Minibinder designs against a Chloroflexota tail protein

The starting design was a 79-residue minibinder that lay along exposed strand edges of its target, a tail protein from Chloroflexota (possibly a single domain of it). All structures and binding outcomes here were computed, and none was measured.

Target sequence: MSSFVYNKAKSAILKGEINLLTDTIKVALVGSGYTADKDADEFFDDISNEVSGTGYTAGGKVLSNKGITVEDANDLASFDADDPTWTVSTVTARAAVLYKDTGLASTSPLIAYIDFGQDFSKAGADFTIQWDSAGIFYLGES

Starting binder sequence: DEAARRARLAELARQMEPLAEELRRRFKRPDNRVEYFRPPRIYFDGGPPIEIFYDDYFDDDDQPLLDRYRELSRQAVAL

Co-folded model of the target and the binder:
């Protein structure tokens, strides 16, 4: 199991088409039927099997209190945000997808695929993604 | 019932925590990578936190420990 930044997202970031701080960034949940294509998937309408059910709104949740921190001692910069929660939800989630929301799925660039490694499925369950205290992901030296 | 479920989850949590502690000690960043993800935790339905340990950050020698942790986490999620 692994997580990744989509290759077309890397291009969009380098072109300045995605600004993780100023753009609206959302996290959506997907089921195991979505086979993420790191190379080919570019926009939110390229995903399949977004979850549906009680307690989940199509398109997912806006990431709030986003921040970027430069860690000079570690030669990196990291991206972070608050932890999203879905309460009393009835969905089967396998992974999360981060994306920039432009208001239209066909122009909303995908950013990252975050694999949970198993299905999380139960009627009326609370579901929280707690990001690491150091952040969601980062760019830098090992 | 719910009390029995909570007791089963508490037992799984007790077994999972020392495995998670050891996996955190073994974690290492891959050489030559310029981007990398921090493993999140999933809190699901009042169960123990499920830590997402990615294969990319562990050696082949860690696989039995990963497999054991992942099996216990599947049992916790199923309750």
């Amino acid at each position: 199991m692994s997580s990744f930044v989509y290759n077309k997202a890397k291009s969009a970031i380098l072109k300045g088409e995605i600004n993780l701080l100023t753009d609206t960034i959302k996290v959506a949940l997907v089921g195991s039927g979505y086979t993420a294509d790191k190379d080919a998937d570019e926009f939110f309408d390229d995903i399949s099997n977004e979850v549906s059910g009680t307690g989940y709104t199509a398109g997912g949740k806006v990431l709030s209190n986003k921040g970027i921190t430069v860690e000079d001692a570690n030669d990196l910069a990291s991206f972070d945000a608050d932890d999203p929660t879905w309460t009393v939800s009835t969905v089967t989630a396998r992974a999360a997808v981060l994306y920039k929301d432009t208001g239209l799925a066909s122009t909303s660039p995908l950013i990252a695929y975050i694999d949970f490694g198993q299905d999380f499925s139960k009627a009326g369950a609370d579901f929280t993604i707690q990001w690491d205290s150091a952040g969601i992901f980062y760019l830098g030296e090992s | 019932d719910e009390a029995a479920r909570r007791a089963r989850l508490a037992e799984l949590a007790r077994q999972m925590e020392p495995l998670a502690e050891e996996l955190r000690r073994r974690f290492k960043r891959p050489d030559n990578r310029v981007e990398y993800f921090r493993p999140p935790r999933i809190y699901f339905d009042g169960g123990p936190p499920i830590e997402i340990f990615y294969d990319d950050y562990f050696d082949d020698d860690d696989q039995p420990l990963l497999d054991r942790y992942r099996e216990l986490s599947r049992q916790a999620v199923a309750l």

The binder's first strand paired with target Thr128 and Gln130, and the loop before it ran along target Ile136 to Gly140. Binder Phe37, Ile42 and Phe44 covered largely hydrophobic patches, while binder Tyr54 and Asp55 met the target's N-terminus. Each new design was made from the best so far, the incumbent, and compared with it.

1. E35D gave higher predicted affinity. In the binder's loop, Glu35 had rested against target Val5, whereas the shorter Asp lay against Phe137, and binder Tyr36 picked up target Leu76. Keeping the charge on a shorter side chain may have let the loop settle better. This design became the incumbent.

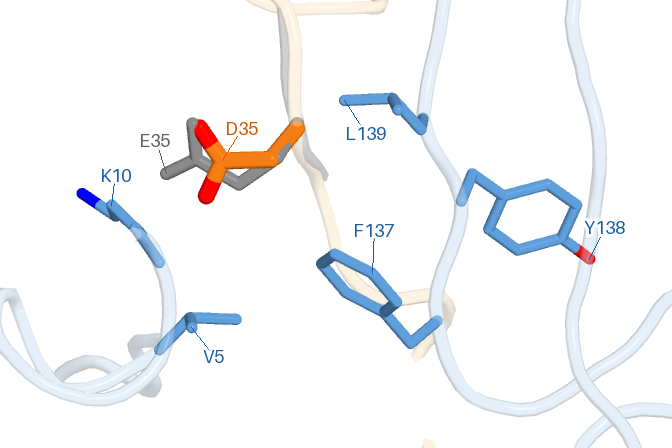
E35D near target Val5 and Phe137, with the old side chain in gray, the new one in orange and target residues in blue. Only one of the repeated predictions is pictured each time, with dashes for its possible hydrogen bonds; a bond that most other predictions lack is treated as absent in the text.

2. With D45K, predicted affinity was much lower. Binder Asp45, just past the first strand, had formed a salt bridge with target Lys122 and a backbone hydrogen bond with Asp126. Lys lost both and only grazed Asp126. Placing a positive charge beside Lys122 probably turned attraction into repulsion.

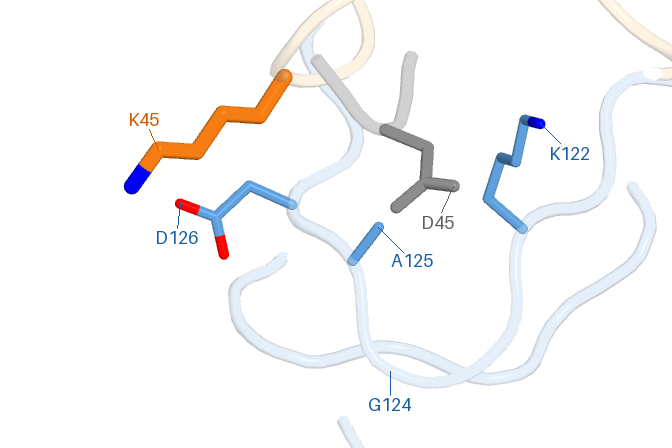
D45K beside target Lys122, Ala125 and Asp126.

3. Predicted affinity was lower for I42V+Y54D. In the binder's strand, Val42 reached the same target residues as Ile (Phe116, Phe120, Phe127 and Ile129), though with one carbon fewer to fill the space. Asp54 gave up the tyrosine's contact with target Met1 but kept Ser2 and bonded to the Ser3 backbone. Either mutation could have been responsible.

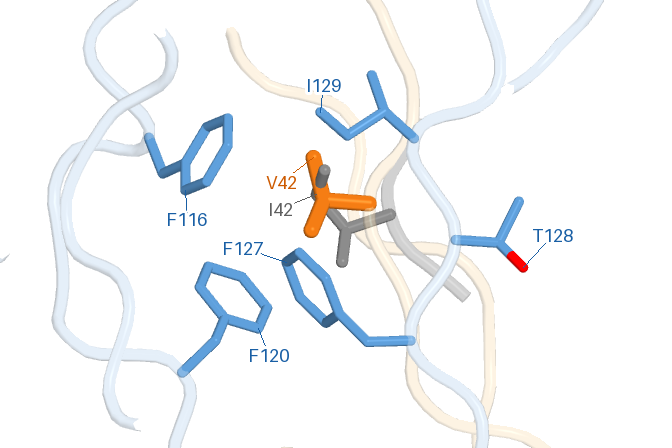
I42V among target Phe116, Phe120, Phe127 and Ile129.

4. Y36K+V77W also came out lower in predicted affinity. Lys36 kept the loop's backbone bond to target Tyr138, lost Leu76 and reached the backbones of Gly140 and Glu141. On the binder's second helix, Trp77 spread over target Phe120, Ser121 and Lys122, while binder Phe44 lost Phe120, Ser121 and Ala125. The bulky indole may have crowded Phe44 out, although neither mutation was tested alone.

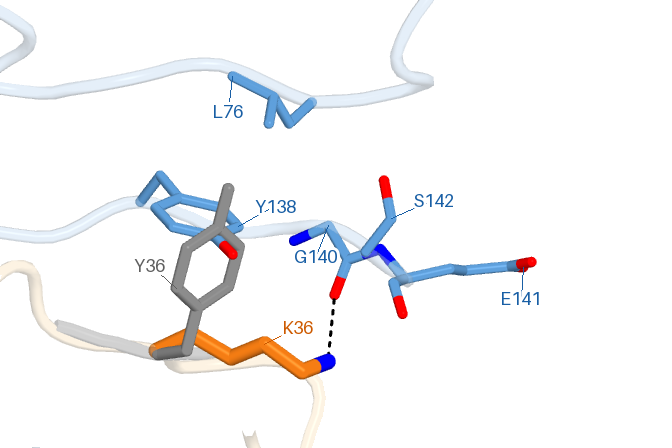
Y36K with target Leu76, Tyr138, Gly140 and Glu141.

5. P40V lowered predicted affinity. Pro40, just before the binder's strand, had only brushed the target, and Val made firmer contact with target Ile114, Ile129 and Trp131. However, binder Ser73 lost its hydrogen bond to target Gln118. Proline's restraint on the backbone may have been worth more than the added hydrophobic contact.

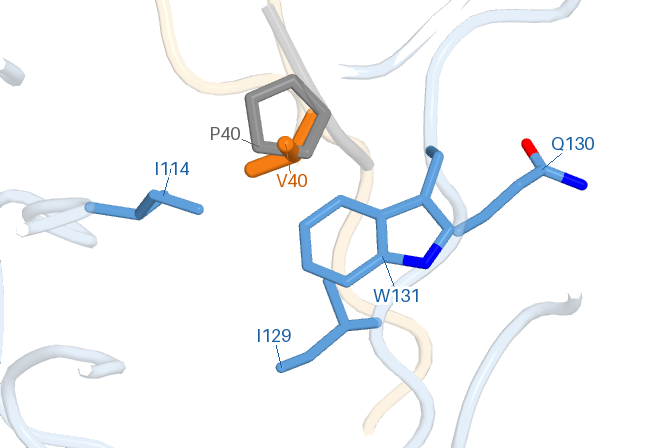
P40V near target Ile114, Ile129 and Trp131.

6. The design with R38M+R70I had far lower predicted affinity. Met38 touched target Asp132 and Tyr138 as Arg had, without the positive charge. Ile70, on the binder's second helix, lost the arginine's contact with target Met1. Binder Asp45 also lost its salt bridge to target Lys122, and Asp55 its backbone pairing with Met1, suggesting a disturbance well beyond the mutated sites.

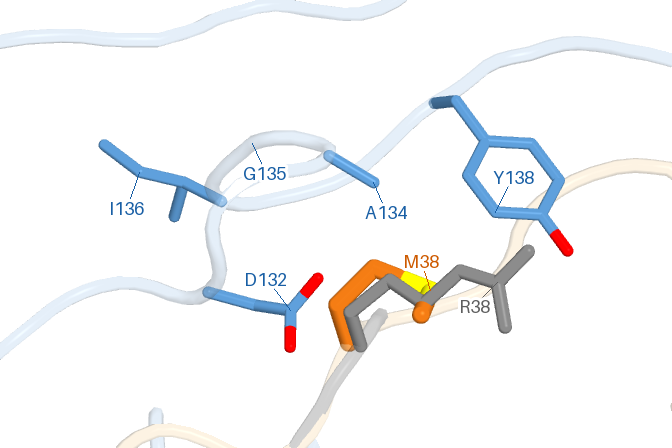
R38M beside target Asp132 and Tyr138.

7. For R29K+P39L, predicted affinity was sharply lower. The binder's loop residue Arg29 had hydrogen bonded to the backbones of target Asn74 and Glu141, whereas Lys merely lay against Ser142. Leu39, like Pro, hardly reached target Asp132. The lost bonds, a looser loop or both could explain the result.

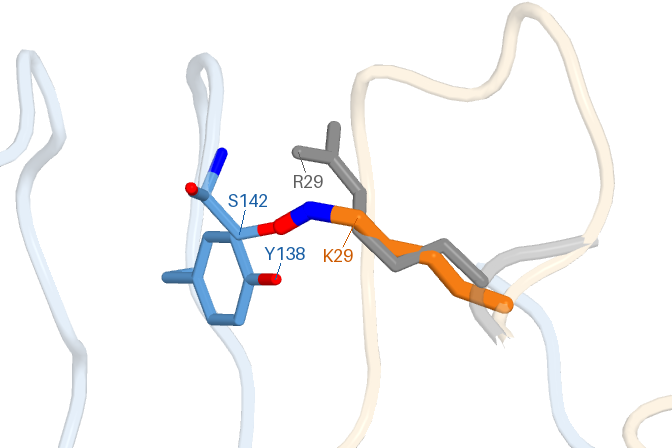
R29K near target Tyr138 and Ser142, with the old binder laid onto the new pose.

8. R29Y on its own left predicted affinity much lower. Tyr also rested on target Ser142 without bonding to Asn74 or Glu141, and binder Phe44 slipped off target Ser121 and Ala125. Together with the previous design, this suggested that position 29 needed to make hydrogen bonds near the target's C-terminus.

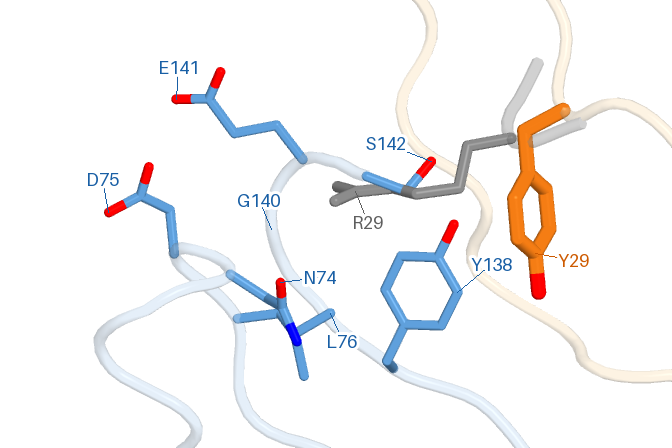
R29Y with target Asn74, Glu141 and Ser142.

9. V34Y+R38I produced lower predicted affinity. Tyr34 kept the loop's backbone bond to target Gly140 but left Leu139, which Val had covered, for Gly140 and Glu141. Ile38 touched more of the target than Arg had, adding Ala134 to Ile136 and a backbone bond with Ile136. Losing the hydrophobic contact with Leu139 may have outweighed this, but the two effects were not separated.

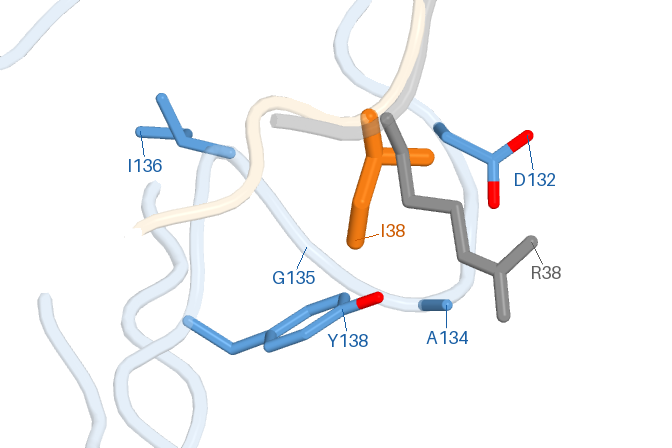
R38I against target Asp132, Ala134, Ile136 and Tyr138.

10. Predicted affinity was lower with F37W. Binder Phe37 had sat in a pocket formed by target Ser3, Phe4, Val5, Ala112, Ile114 and Phe137. Trp traded Val5 for Ile136, and binder Asp55 lost its backbone pairing with target Met1. The larger ring probably fitted only by shifting its surroundings.

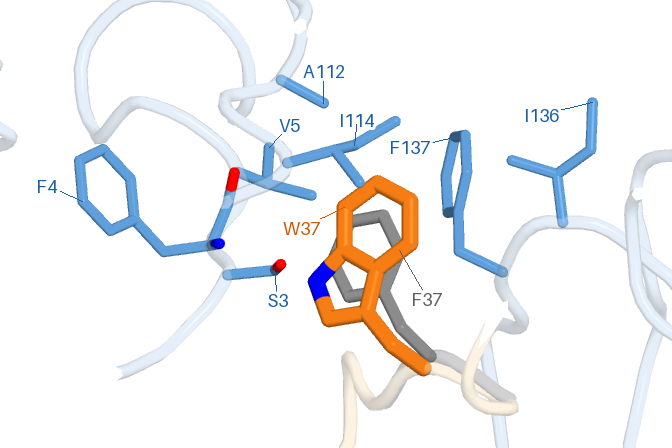
F37W among target Phe4, Val5, Ile114, Ile136 and Phe137.

11. D35E+I42L led to far lower predicted affinity. The restored Glu35 left target Phe137 for a salt bridge with Lys10. Leu42 met the same hydrophobic residues as Ile, but neighbouring binder Tyr43 lost its side-chain contacts with target Gln130. Undoing the first design's mutation probably cost something, and Leu, which favors strands less than Ile does, may have added to it.

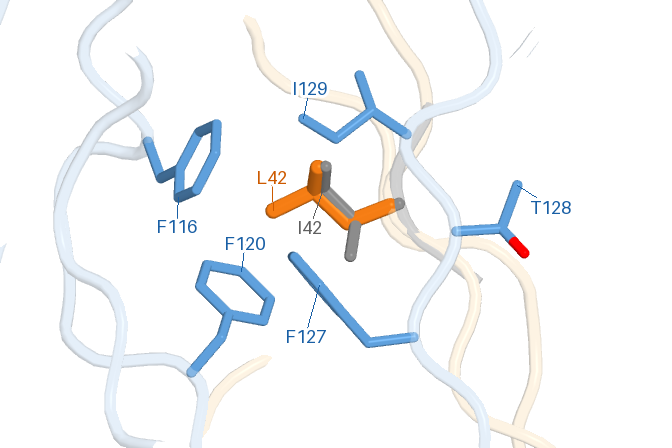
I42L with target Phe116, Phe120, Phe127 and Ile129.

12. With R33S+I42V, predicted affinity was again much lower. Binder loop position 33 made only glancing contact as Arg or Ser, and Val42 kept the partners of Ile. Nearby, binder Val34 lost its backbone bond to target Gly140, and Tyr43 its hydrogen bond to Gln130. Every replacement of Ile42 had now accompanied a loss, though always alongside another mutation.

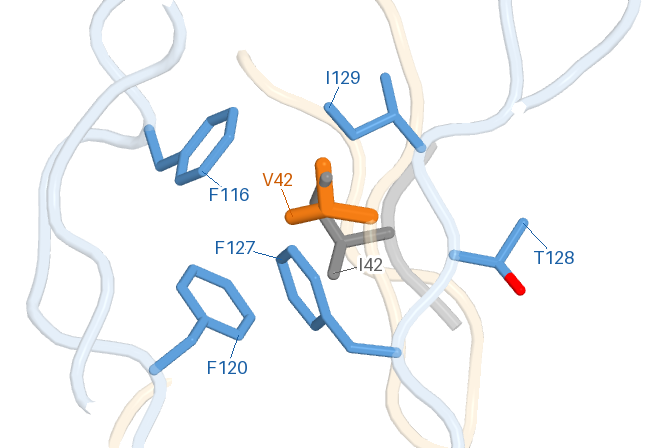
I42V beside target Phe116, Phe120, Phe127 and Ile129.

13. Y36H+R38P yielded higher predicted affinity. His36 gave up target Leu76, kept both its backbone pairing and its contact with Tyr138, and added a hydrogen bond to the Gly140 backbone. Pro38 retained target Asp132 and Tyr138 and added Ala134. A compact polar ring and a stiffer loop plausibly suited this edge, although the credit could not be divided. Both mutations passed into the new incumbent.

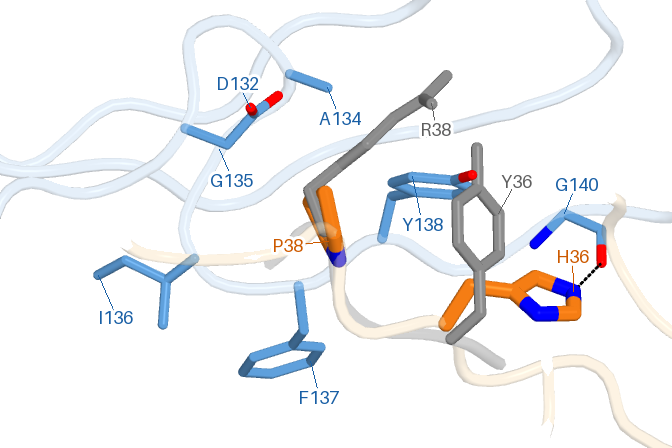
Y36H and R38P along target Asp132, Ala134, Tyr138 and Gly140.

14. P40V, tried in the new loop, gave lower predicted affinity. Val made steady contact only with target Trp131, where Pro had lightly touched that residue and its surroundings. The repeated result supported the idea that binder Pro40 mattered mainly for loop shape.

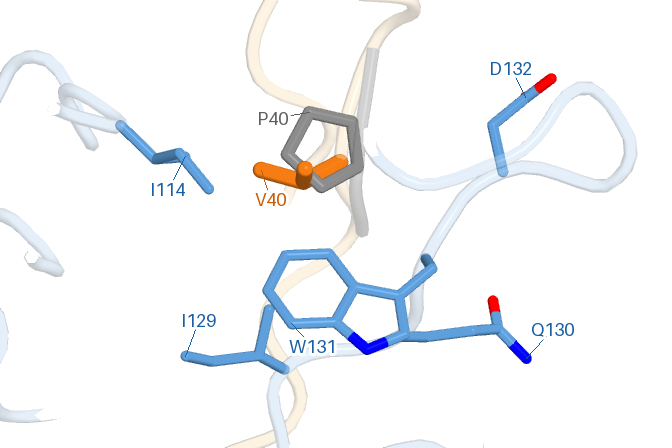
P40V near target Ile114, Ile129 and Trp131.

15. Predicted affinity was higher for R29N+Y54D. Arg29 had bonded to the target's Glu141 backbone, and the shorter Asn bonded instead to Tyr138 and the Ser142 backbone, consistent with a need for hydrogen bonds here. Asp54 dropped the tyrosine's contacts with target Met1 and Asp115, keeping Ser2 and bonding to the Ser3 backbone. Since Y54D had also appeared in design 3, its own contribution remained uncertain. This pair was carried into the incumbent.

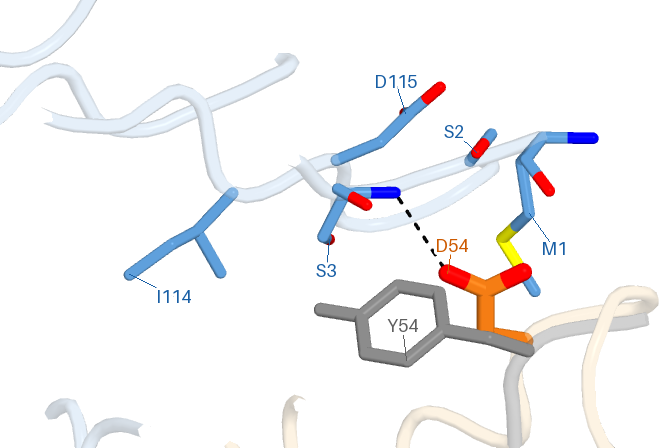
Y54D beside target Met1, Ser2, Ser3 and Asp115.

16. D54E left predicted affinity essentially unchanged. The longer Glu added contact with target Met1 and a further hydrogen bond to Ser3, while binder Asp55 lost its bond to Met1 and Arg41 its salt bridge with target Asp132. Gains and losses may have cancelled, and the incumbent kept Asp54.

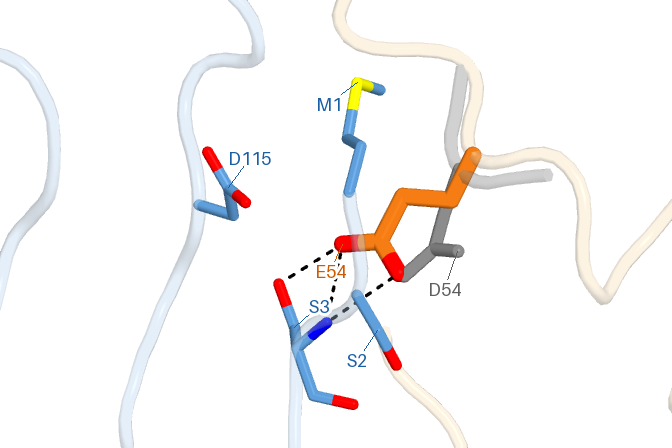
D54E with target Met1, Ser2 and Ser3.

17. P39N made predicted affinity far lower. Neither Pro nor Asn did more than graze target Asp132, so local contacts did not explain the result. Further along, binder Phe44 lost target Ser121 and Ala125, and Asp45 lay less closely against Lys122. Pro39 may have held the loop so that the following strand was properly placed, which would also fit design 7.

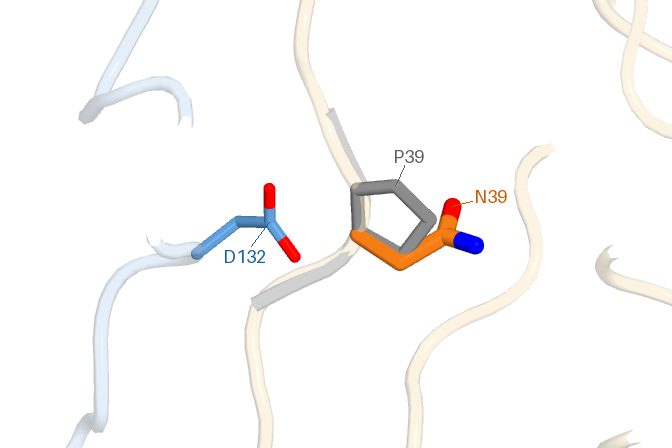
P39N near target Asp132.

18. F44Y resulted in lower predicted affinity. At the end of the binder's strand, Phe44 had nestled among target Phe120, Ser121, Lys122, Ala125 and Phe127. Tyr kept only Phe120 and Lys122. The site apparently had no room or partner for the extra hydroxyl.

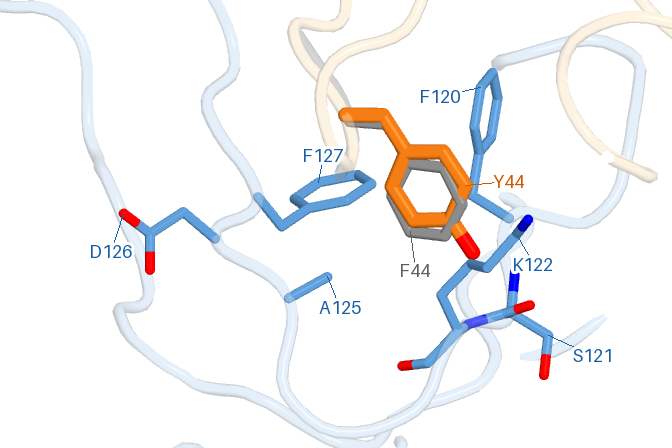
F44Y with target Phe120, Lys122, Ala125 and Phe127.

19. For D35G+F37Q, predicted affinity was much lower. Gly35 lost the aspartate's contact and hydrogen bond with target Val5 and paired with the Tyr138 backbone instead. Gln37 left the phenylalanine's pocket to lie along target Ala134 to Tyr138, and binder Asn29 lost its bond to Tyr138. The loop appeared to have shifted register, plausibly because it lost an aromatic anchor and gained a flexible glycine at once.

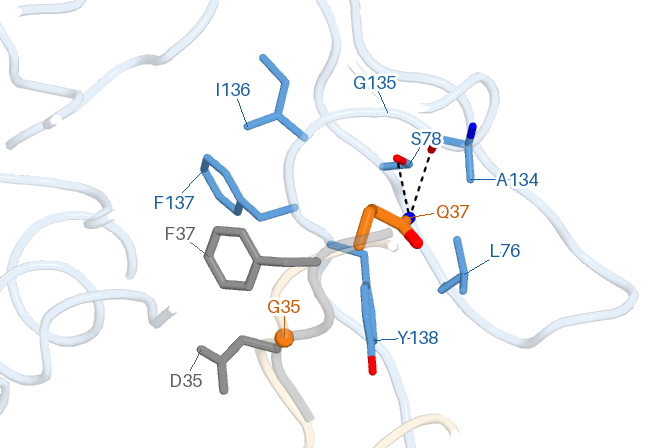
D35G and F37Q near target Ser78, Ala134, Ile136 and Tyr138.

The best design overall was design 15, carrying R29N+E35D+Y36H+R38P+Y54D. Its predicted affinity was far higher than that of the start, and its interface was modelled with confidence.

Final binder sequence: DEAARRARLAELARQMEPLAEELRRRFKNPDNRVDHFPPPRIYFDGGPPIEIFDDDYFDDDDQPLLDRYRELSRQAVAL

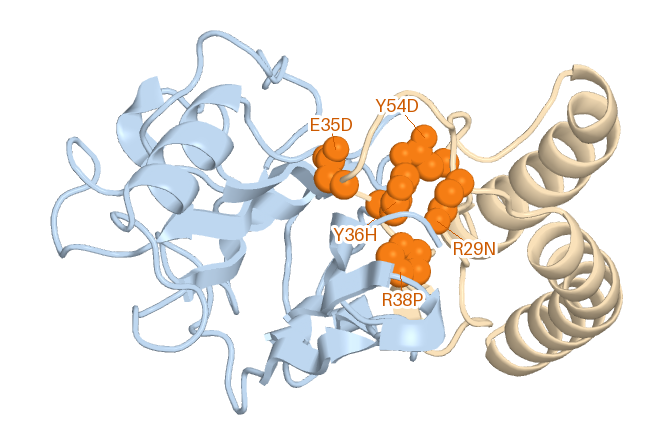
The final complex, with the target in pale blue, the binder in pale orange and side chains that differ from the start as orange spheres.

The predictions favored a binder that paired its backbone with the target's strand edges, at Asp126 to Gln130 and Tyr138 to Gly140, and anchored hydrophobic side chains alongside. These were Phe at binder position 37 against target Ile114 and Phe137, Phe at 44 between target Phe120 and Phe127, and, less certainly, Ile at 42. Binder Asp45 supplied the negative charge opposite target Lys122.

In the loop, the predictions favored Asp over Glu at binder position 35 and prolines at 39 and 40. His36 with Pro38, and a hydrogen-bonding Asn29 with Asp54, were supported only as pairs, and Glu served about as well as Asp at 54. They argued against a positive charge at 45, larger rings at 37 or 44, Tyr at 29 and replacing either original loop proline, and more tentatively against bulk at 77 or a polar side chain at 37. Added contact was not enough in itself, and often came with losses elsewhere in the interface.